# Mutating a minibinder against a peptidase M24 domain-containing protein

The target is a peptidase M24 domain-containing protein from a marine sediment metagenome.

Target sequence: MGVDIGRAFLYKEEINKACMVAAEEASKCIDIEAAQDLGVNRLADNYPDIIYEFFYKNYKGTADCSINNLQYNVIESIDNPKYIEVYCEADVSCFFLKIISINSITVHTKANGRLRRIK

Starting binder: NNYNDDDDALLFFLLYIFEGVMQGKDLDDKDLEKQAKKAVSGFKSIKNEDPDRAKKYKKIYKAVRKLVKKDPKAKKKYKPYLKLLDKALGV

Folding the sequences together gives this model.
């Protein structure tokens, strides 16, 4: 019997994989014109759309696990990017923890995507 | 160092204890002390940076602690880990 812990672990791992894919795909979103015309390594302005698109392609919400917060940050900045952090917070419903008045638990995950260098 | 990016170490340790009590089984895990230390370390890392999350974990711990103390078998088994968590969480 590991229903609450097993579900929490599985959802956390699935959400982590979705964060990893989103971070990796967004790290490929370089501004081609900036790279070619100015020789600068800049992240494209639409990279947040890529994060949301690929996160939700890789994680389908269910009644058992709802996404509370999907956040991202570019280190050091969009104009000088080294890596993208993707952070997710999700609530996992409980079966047995309800005995002690806990209906859900919050799990957290973070993934990084390293940007490629401009040739 | 399996939990570098995992702030949820305390949460999963508490779930492990809770599930053990609910099964009524004597879950002999030779890594319990290691898991308890990771839980304390994880709690310390979020205490100053995310006080609201630290408060929620403390609430969950208090609830699990009450459950463990009501079961004589669990109370005996988890007593050293409850002492460790009481000290670290200020309970």
């Amino acid at each position: 019997m590991g229903v609450d812990i097993g579900r929490a672990f599985l959802y956390k791992e699935e959400i982590n994989k979705a964060c990893m894919v989103a971070a990796e795909e967004a790290s490929k979103c370089i501004d081609i014109e900036a790279a070619q015309d100015l020789g600068v390594n800049r992240l494209a302005d639409n990279y947040p759309d890529i994060i949301y698109e690929f996160f939700y392609k890789n994680y389908k919400g269910t009644a058992d696990c709802s996404i509370n917060n999907l956040q991202y940050n570019v280190i050091e900045s969009i104009d000088n990017p080294k890596y993208i952090e993707v952070y997710c917070e999700a609530d996992v419903s409980c079966f047995f923890l309800k005995i002690i008045s806990i209906n859900s638990i919050t799990v957290h995950t973070k993934a990084n995507g390293r940007l490629r260098r401009i040739k | 160092n399996n939990y570098n990016d995992d702030d949820d170490a305390l949460l999963f340790f508490l779930l492990y204890i809770f599930e053990g009590v609910m099964q009524g089984k004597d879950l002999d895990d030779k890594d319990l002390e290691k898991q308890a230390k990771k839980a304390v370390s994880g709690f310390k890392s979020i205490k100053n940076e995310d006080p609201d999350r630290a408060k929620k974990y403390k609430k969950i711990y208090k609830a699990v602690r009450k459950l463990v103390k009501k079961d004589p078998k669990a109370k005996k088994k988890y007593k050293p880990y409850l002492k460790l968590l009481d000290k670290a969480l200020g309970v």

Every structure and outcome here is computed, and none has been confirmed by experiment.

## Design 1: L15E+R53K

Binder L15, in helix 1, touches target I5 and L97, while R53, in helix 3, hydrogen-bonds to target H108. True or false: relative to the parent sequence (the best so far, here the starting binder), L15E+R53K would favor binding.

Prediction: False; it would disfavor binding. No reliable complex emerges. Burying a charge among hydrophobic side chains is a likely cost, though R53K may contribute.

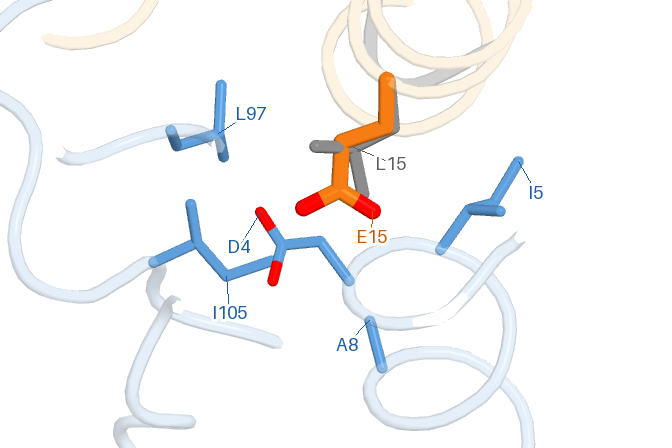
L15E overlaid on the parent pose, with the old side chain gray, the new one orange, and target D4, I5, A8, L97 and I105 blue. Throughout, dashed lines are the polar contacts of just the one model drawn; the discussion ignores those that don't recur across predictions.

## Design 2: L15I

Suppose binder L15, beside target I5 and L97, becomes isoleucine. What happens to binding?

Prediction: It likely improves greatly, and L15I joins the parent sequence. I15 keeps both contacts and adds target D4, while binder E19 gains a hydrogen bond to the target I5 backbone. Branching nearer the backbone may fit this hydrophobic patch better.

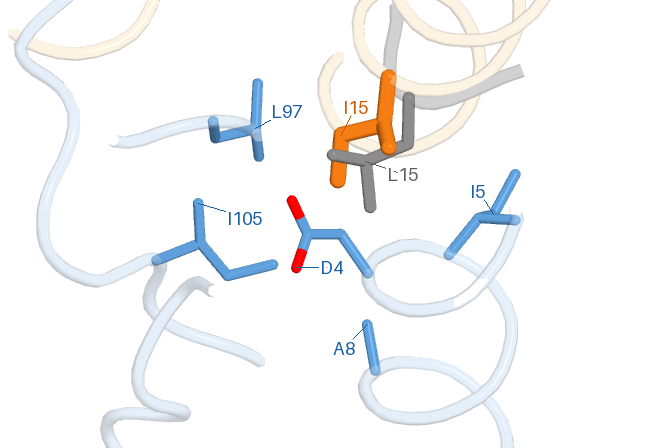
L15I beside target D4, I5 and L97.

## Design 3: F18E

Binder F18, in helix 1, nestles against target F96, L97 and I100. Does the F18E design bind better or worse than the parent sequence?

Prediction: Much worse. The binder cannot be placed with confidence, probably because glutamate trades a broad nonpolar ring for a charge that these residues cannot satisfy.

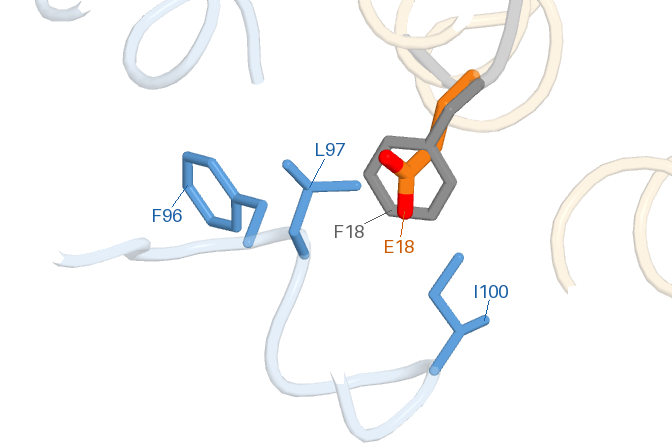
F18E overlaid on the parent pose, near target F96, L97 and I100.

## Design 4: E19G+I60T+A63V

Binder E19 hydrogen-bonds to the backbone of target D4 and I5. In helix 3, I60 and A63 touch target I102 and I100, respectively. Does E19G+I60T+A63V make the binder stick better?

Prediction: No, binding is far worse, with no dependable bound arrangement. Glycine removes the hydrogen-bonding side chain and threonine reduces hydrophobic surface; either could matter, as could A63V.

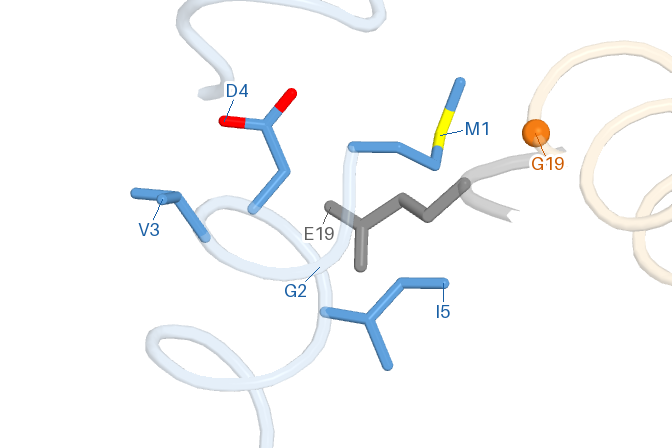
E19G beside target G2, V3, D4 and I5.

## Design 5: N2H+F12W+R53Q

Binder N2, in a loop, hydrogen-bonds to target N16, as R53 does to target H108. Binder F12, in helix 1, meets target A8, F9, K12 and V107. Does N2H+F12W+R53Q retain, exceed or fall short of the parent sequence's binding?

Prediction: It falls far short, and the interface is unresolved. Tryptophan may be too bulky here, but its effect cannot be separated from the others.

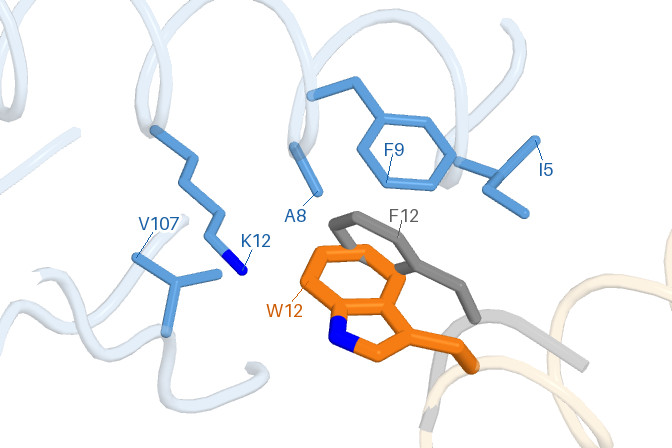
F12W among target A8, F9, K12 and V107.

## Design 6: N1S+D8W+Y16E

Binder N1 grazes target N112. In helix 1, Y16 touches target I5, while D8 forms a salt bridge with target K12 and hydrogen bonds with target H108. Is N1S+D8W+Y16E a stronger or weaker binder than the parent sequence?

Prediction: Much weaker, without a convincing complex. Tryptophan cannot form the salt bridge, and glutamate probably suits target I5 poorly.

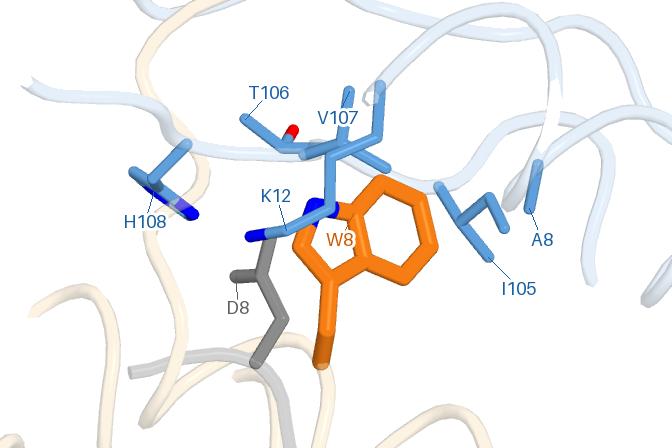
D8W overlaid on the parent pose, near target K12, V107 and H108.

## Design 7: L11M+F12Y+R53I

Binder L11, in helix 1, rests on target I105. Binder F12 lies between a target helix and strand, and R53 hydrogen-bonds to target H108. True or false: L11M+F12Y+R53I would favor binding.

Prediction: False; it would disfavor binding. M11 keeps target I105, but Y12 meets target I5 and F9, losing A8, K12 and V107. I53 touches target H108 without a hydrogen bond, and binder E19 loses its bond to target I5. New contacts, including binder I46 and D50 with target H108, apparently do not compensate.

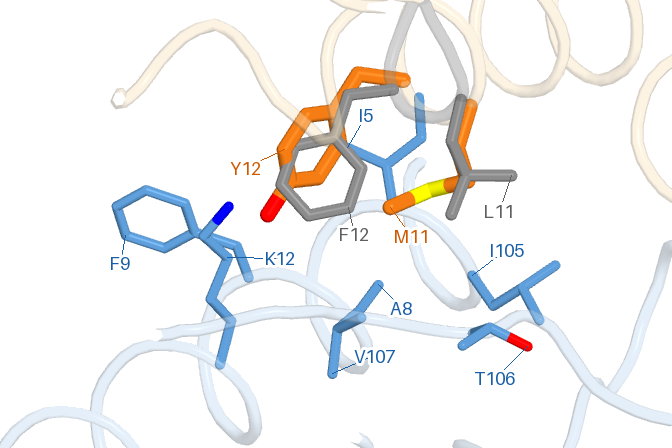
F12Y and L11M near target I5, F9, I105 and V107.

## Design 8: N4L+Y16S+F18M

Binder loop residue N4 contacts target K12 and T109, Y16 touches target I5, and F18 covers target F96, L97 and I100. Suppose N4L+Y16S+F18M is introduced. What happens to binding?

Prediction: It probably weakens sharply. The binder's placement becomes uncertain. Losing both aromatic rings may leave the target's hydrophobic surface poorly covered.

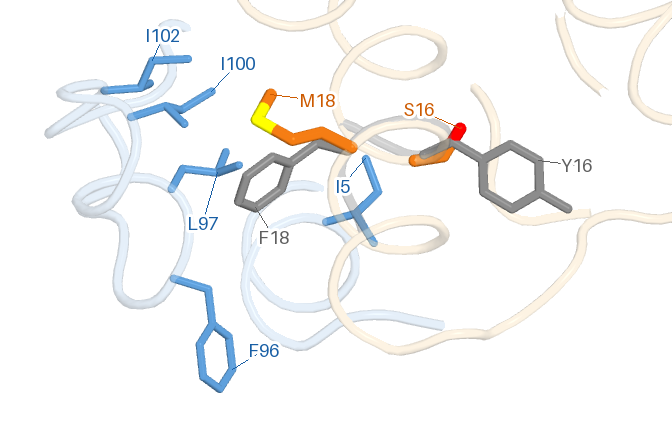
F18M and Y16S near target I5, F96, L97 and I100.

## Design 9: D8E

Binder D8 pairs with target K12, touches target V107, and hydrogen-bonds to both backbone and side chain of target H108. Does D8E bind better or worse than the parent sequence?

Prediction: Worse; binding drops steeply, and no trustworthy complex appears. Glutamate keeps the charge but adds a methylene group, suggesting that this polar network depends on aspartate's shorter reach.

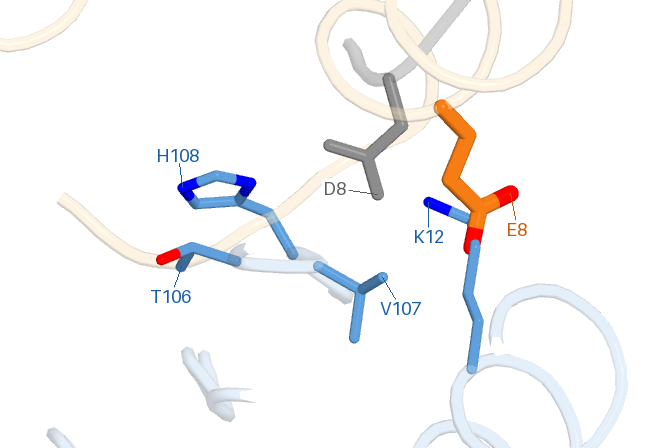
D8E overlaid on the parent pose, near target K12, V107 and H108.

## Design 10: L11E+Y16R

Binder L11 and Y16 lie against target I105 and I5, respectively. Does L11E+Y16R help the binder stick?

Prediction: No, it makes binding much worse, leaving no clear docking arrangement. Both mutations put charges where isoleucines would face them, a likely mismatch.

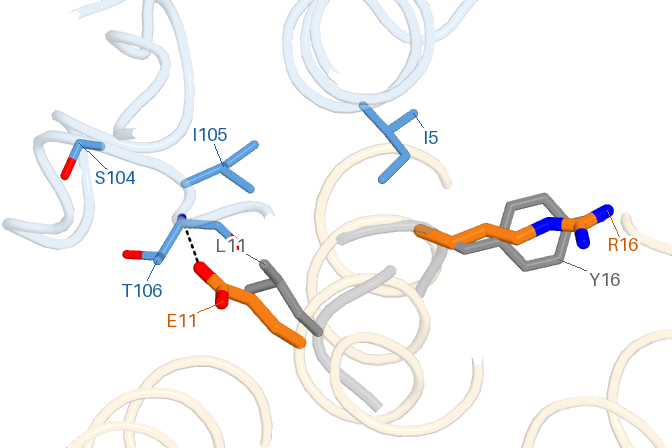
L11E and Y16R near target I5 and I105.

## Design 11: D5N+L11A+F18Y

Binder loop residue D5 has no consistent target contact. L11 touches target I105, and F18 meets target F96, L97 and I100. Does D5N+L11A+F18Y retain, exceed or fall short of the parent sequence's binding?

Prediction: It falls far short. Y18 keeps the ring's contacts and adds a hydrogen bond to the target F96 backbone, while N5 stays uninvolved. A11 only brushes target I105, which binder I15 now reaches. Lost leucine packing or the cost of burying a hydroxyl may outweigh the gains.

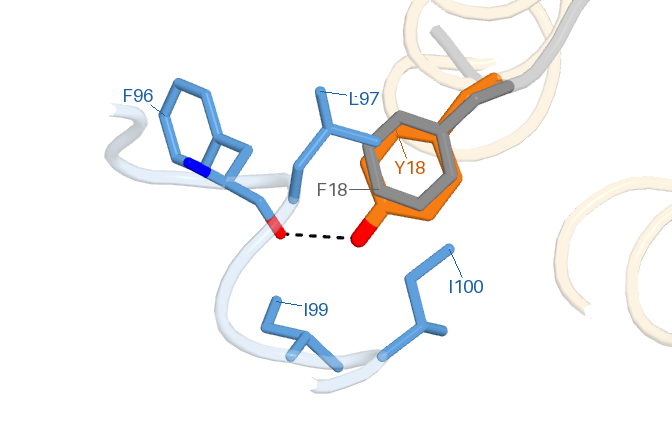
F18Y beside target F96, L97 and I100.

## Design 12: D8A+F18L+V64P

Binder D8 bonds with target K12 and H108, F18 covers the patch around target L97, and V64, in helix 3, grazes target I100. Is D8A+F18L+V64P a stronger or weaker binder?

Prediction: Far weaker, with no credible interface. Alanine cannot make aspartate's polar contacts, leucine offers less surface, and proline may distort the helix. Any of these could contribute.

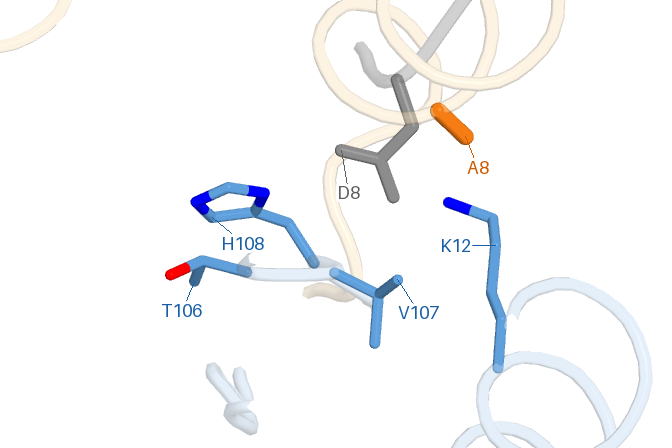
D8A overlaid on the parent pose, near target K12 and H108.

## Design 13: Y3W+I15L+V64I

Binder Y3 and V64 lightly touch target K110 and I100, respectively, while I15 meets target D4, I5 and L97. True or false: Y3W+I15L+V64I would favor binding.

Prediction: False; it would strongly disfavor binding. The bound position is uncertain. Undoing the favorable L15I is a plausible cause, although the two larger side chains may add to the loss.

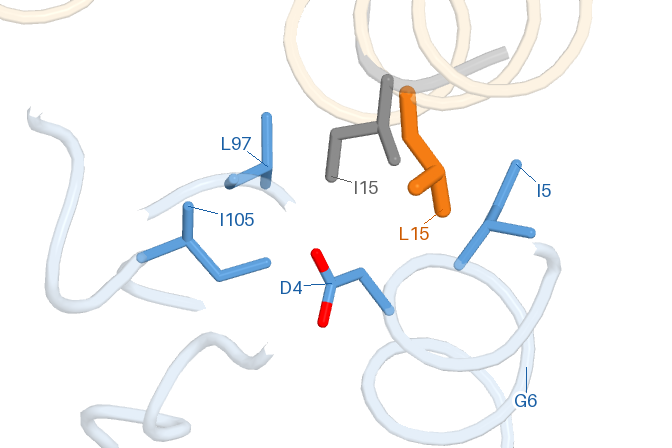
I15L overlaid on the parent pose, near target D4, I5 and L97.

## Design 14: E19T+R53L

Binder E19 hydrogen-bonds to the backbone of target D4 and I5, despite D4's nearby negative charge. Binder R53 bonds with target H108. Suppose E19T+R53L is introduced. How does binding respond?

Prediction: It probably weakens greatly, and no reliable complex is found. Threonine may be too short to reach the target backbone, and leucine's side chain cannot hydrogen-bond.

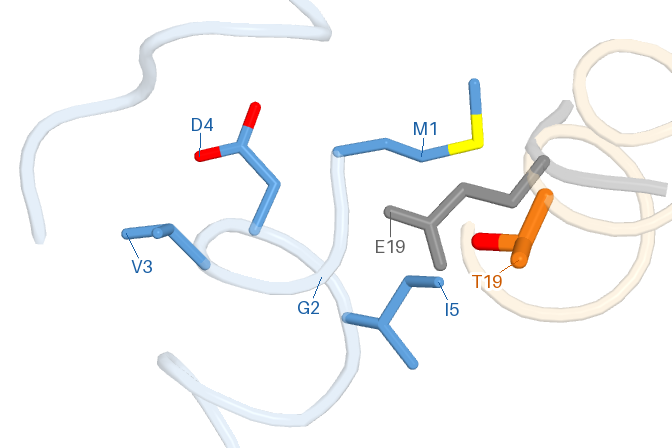
E19T beside target G2, V3, D4 and I5.

## Design 15: K56Q+A63K

In binder helix 3, K56 skims target T106 and A63 touches target I100. Does K56Q+A63K bind better or worse than the parent sequence?

Prediction: Better; binding improves, and both mutations carry forward. K63 lies along target I100 and I102 and hydrogen-bonds to the target S101 backbone, while Q56 makes no lasting contact. Lysine's nonpolar stem and polar tip seem to suit this site, though neither mutation is tested alone.

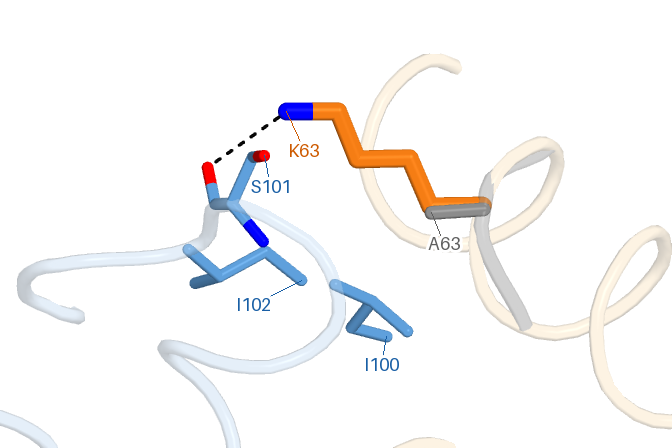
A63K beside target I100, S101 and I102.

## Design 16: S41K+L67F+A88V

Binder S41, L67 and A88, in helices 2, 3 and 4, have no consistent target contacts. Does S41K+L67F+A88V make the binder stick better?

Prediction: Yes, binding improves, and all three are kept. F67 reaches target I100, while K41 and V88 remain uninvolved. Binder M22 now touches target F96, and E19 gains a hydrogen bond to the target V3 backbone but loses its packing against target I5. The larger ring plausibly extends the hydrophobic interface, though the other mutations may help indirectly.

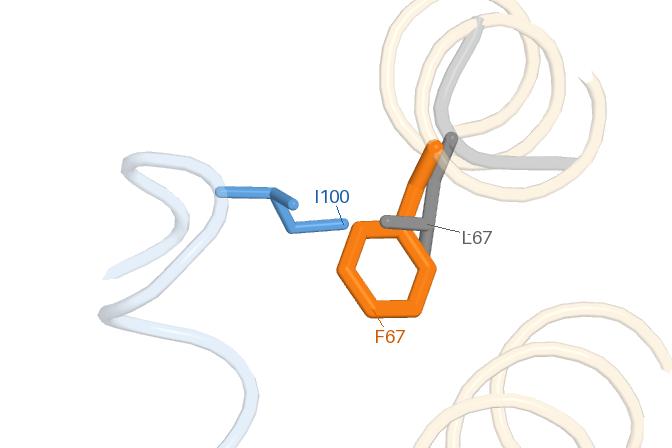
L67F beside target I100.

## What this target wants from a binder

The best design carries L15I+S41K+K56Q+A63K+L67F+A88V. It has a confidently modelled interface and is predicted to bind far better than the starting binder.

Final sequence: NNYNDDDDALLFFLIYIFEGVMQGKDLDDKDLEKQAKKAVKGFKSIKNEDPDRAKQYKKIYKKVRKFVKKDPKAKKKYKPYLKLLDKVLGV

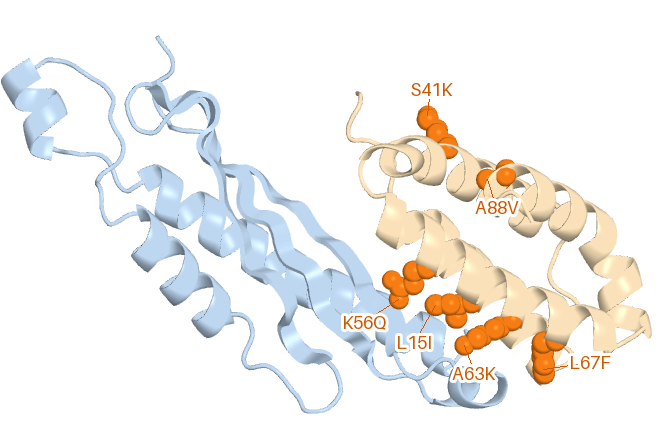
The final complex, with the target pale blue, the binder pale orange, and side chains that differ from the start as orange spheres.

The predictions favor a hydrophobic face on binder helix 1: L11 against target I105, F12 against target A8 and V107, I15 and Y16 against target I5, and F18 against target F96, L97 and I100. Single mutations support isoleucine over leucine at 15 and phenylalanine over glutamate at 18.

Around that face, they favor polar side chains of suitable reach: aspartate at 8 for target K12 and H108 and, less certainly, E19 for the target's N-terminal backbone and R53 for target H108. In helix 3, combined mutations point to a long lysine at 63 and an aromatic ring at 67, joining I60 over target I100 to I102.

The predictions discourage charges on the hydrophobic face of helix 1, lengthening D8, and combinations that shrink the nonpolar contacts or remove the polar anchors.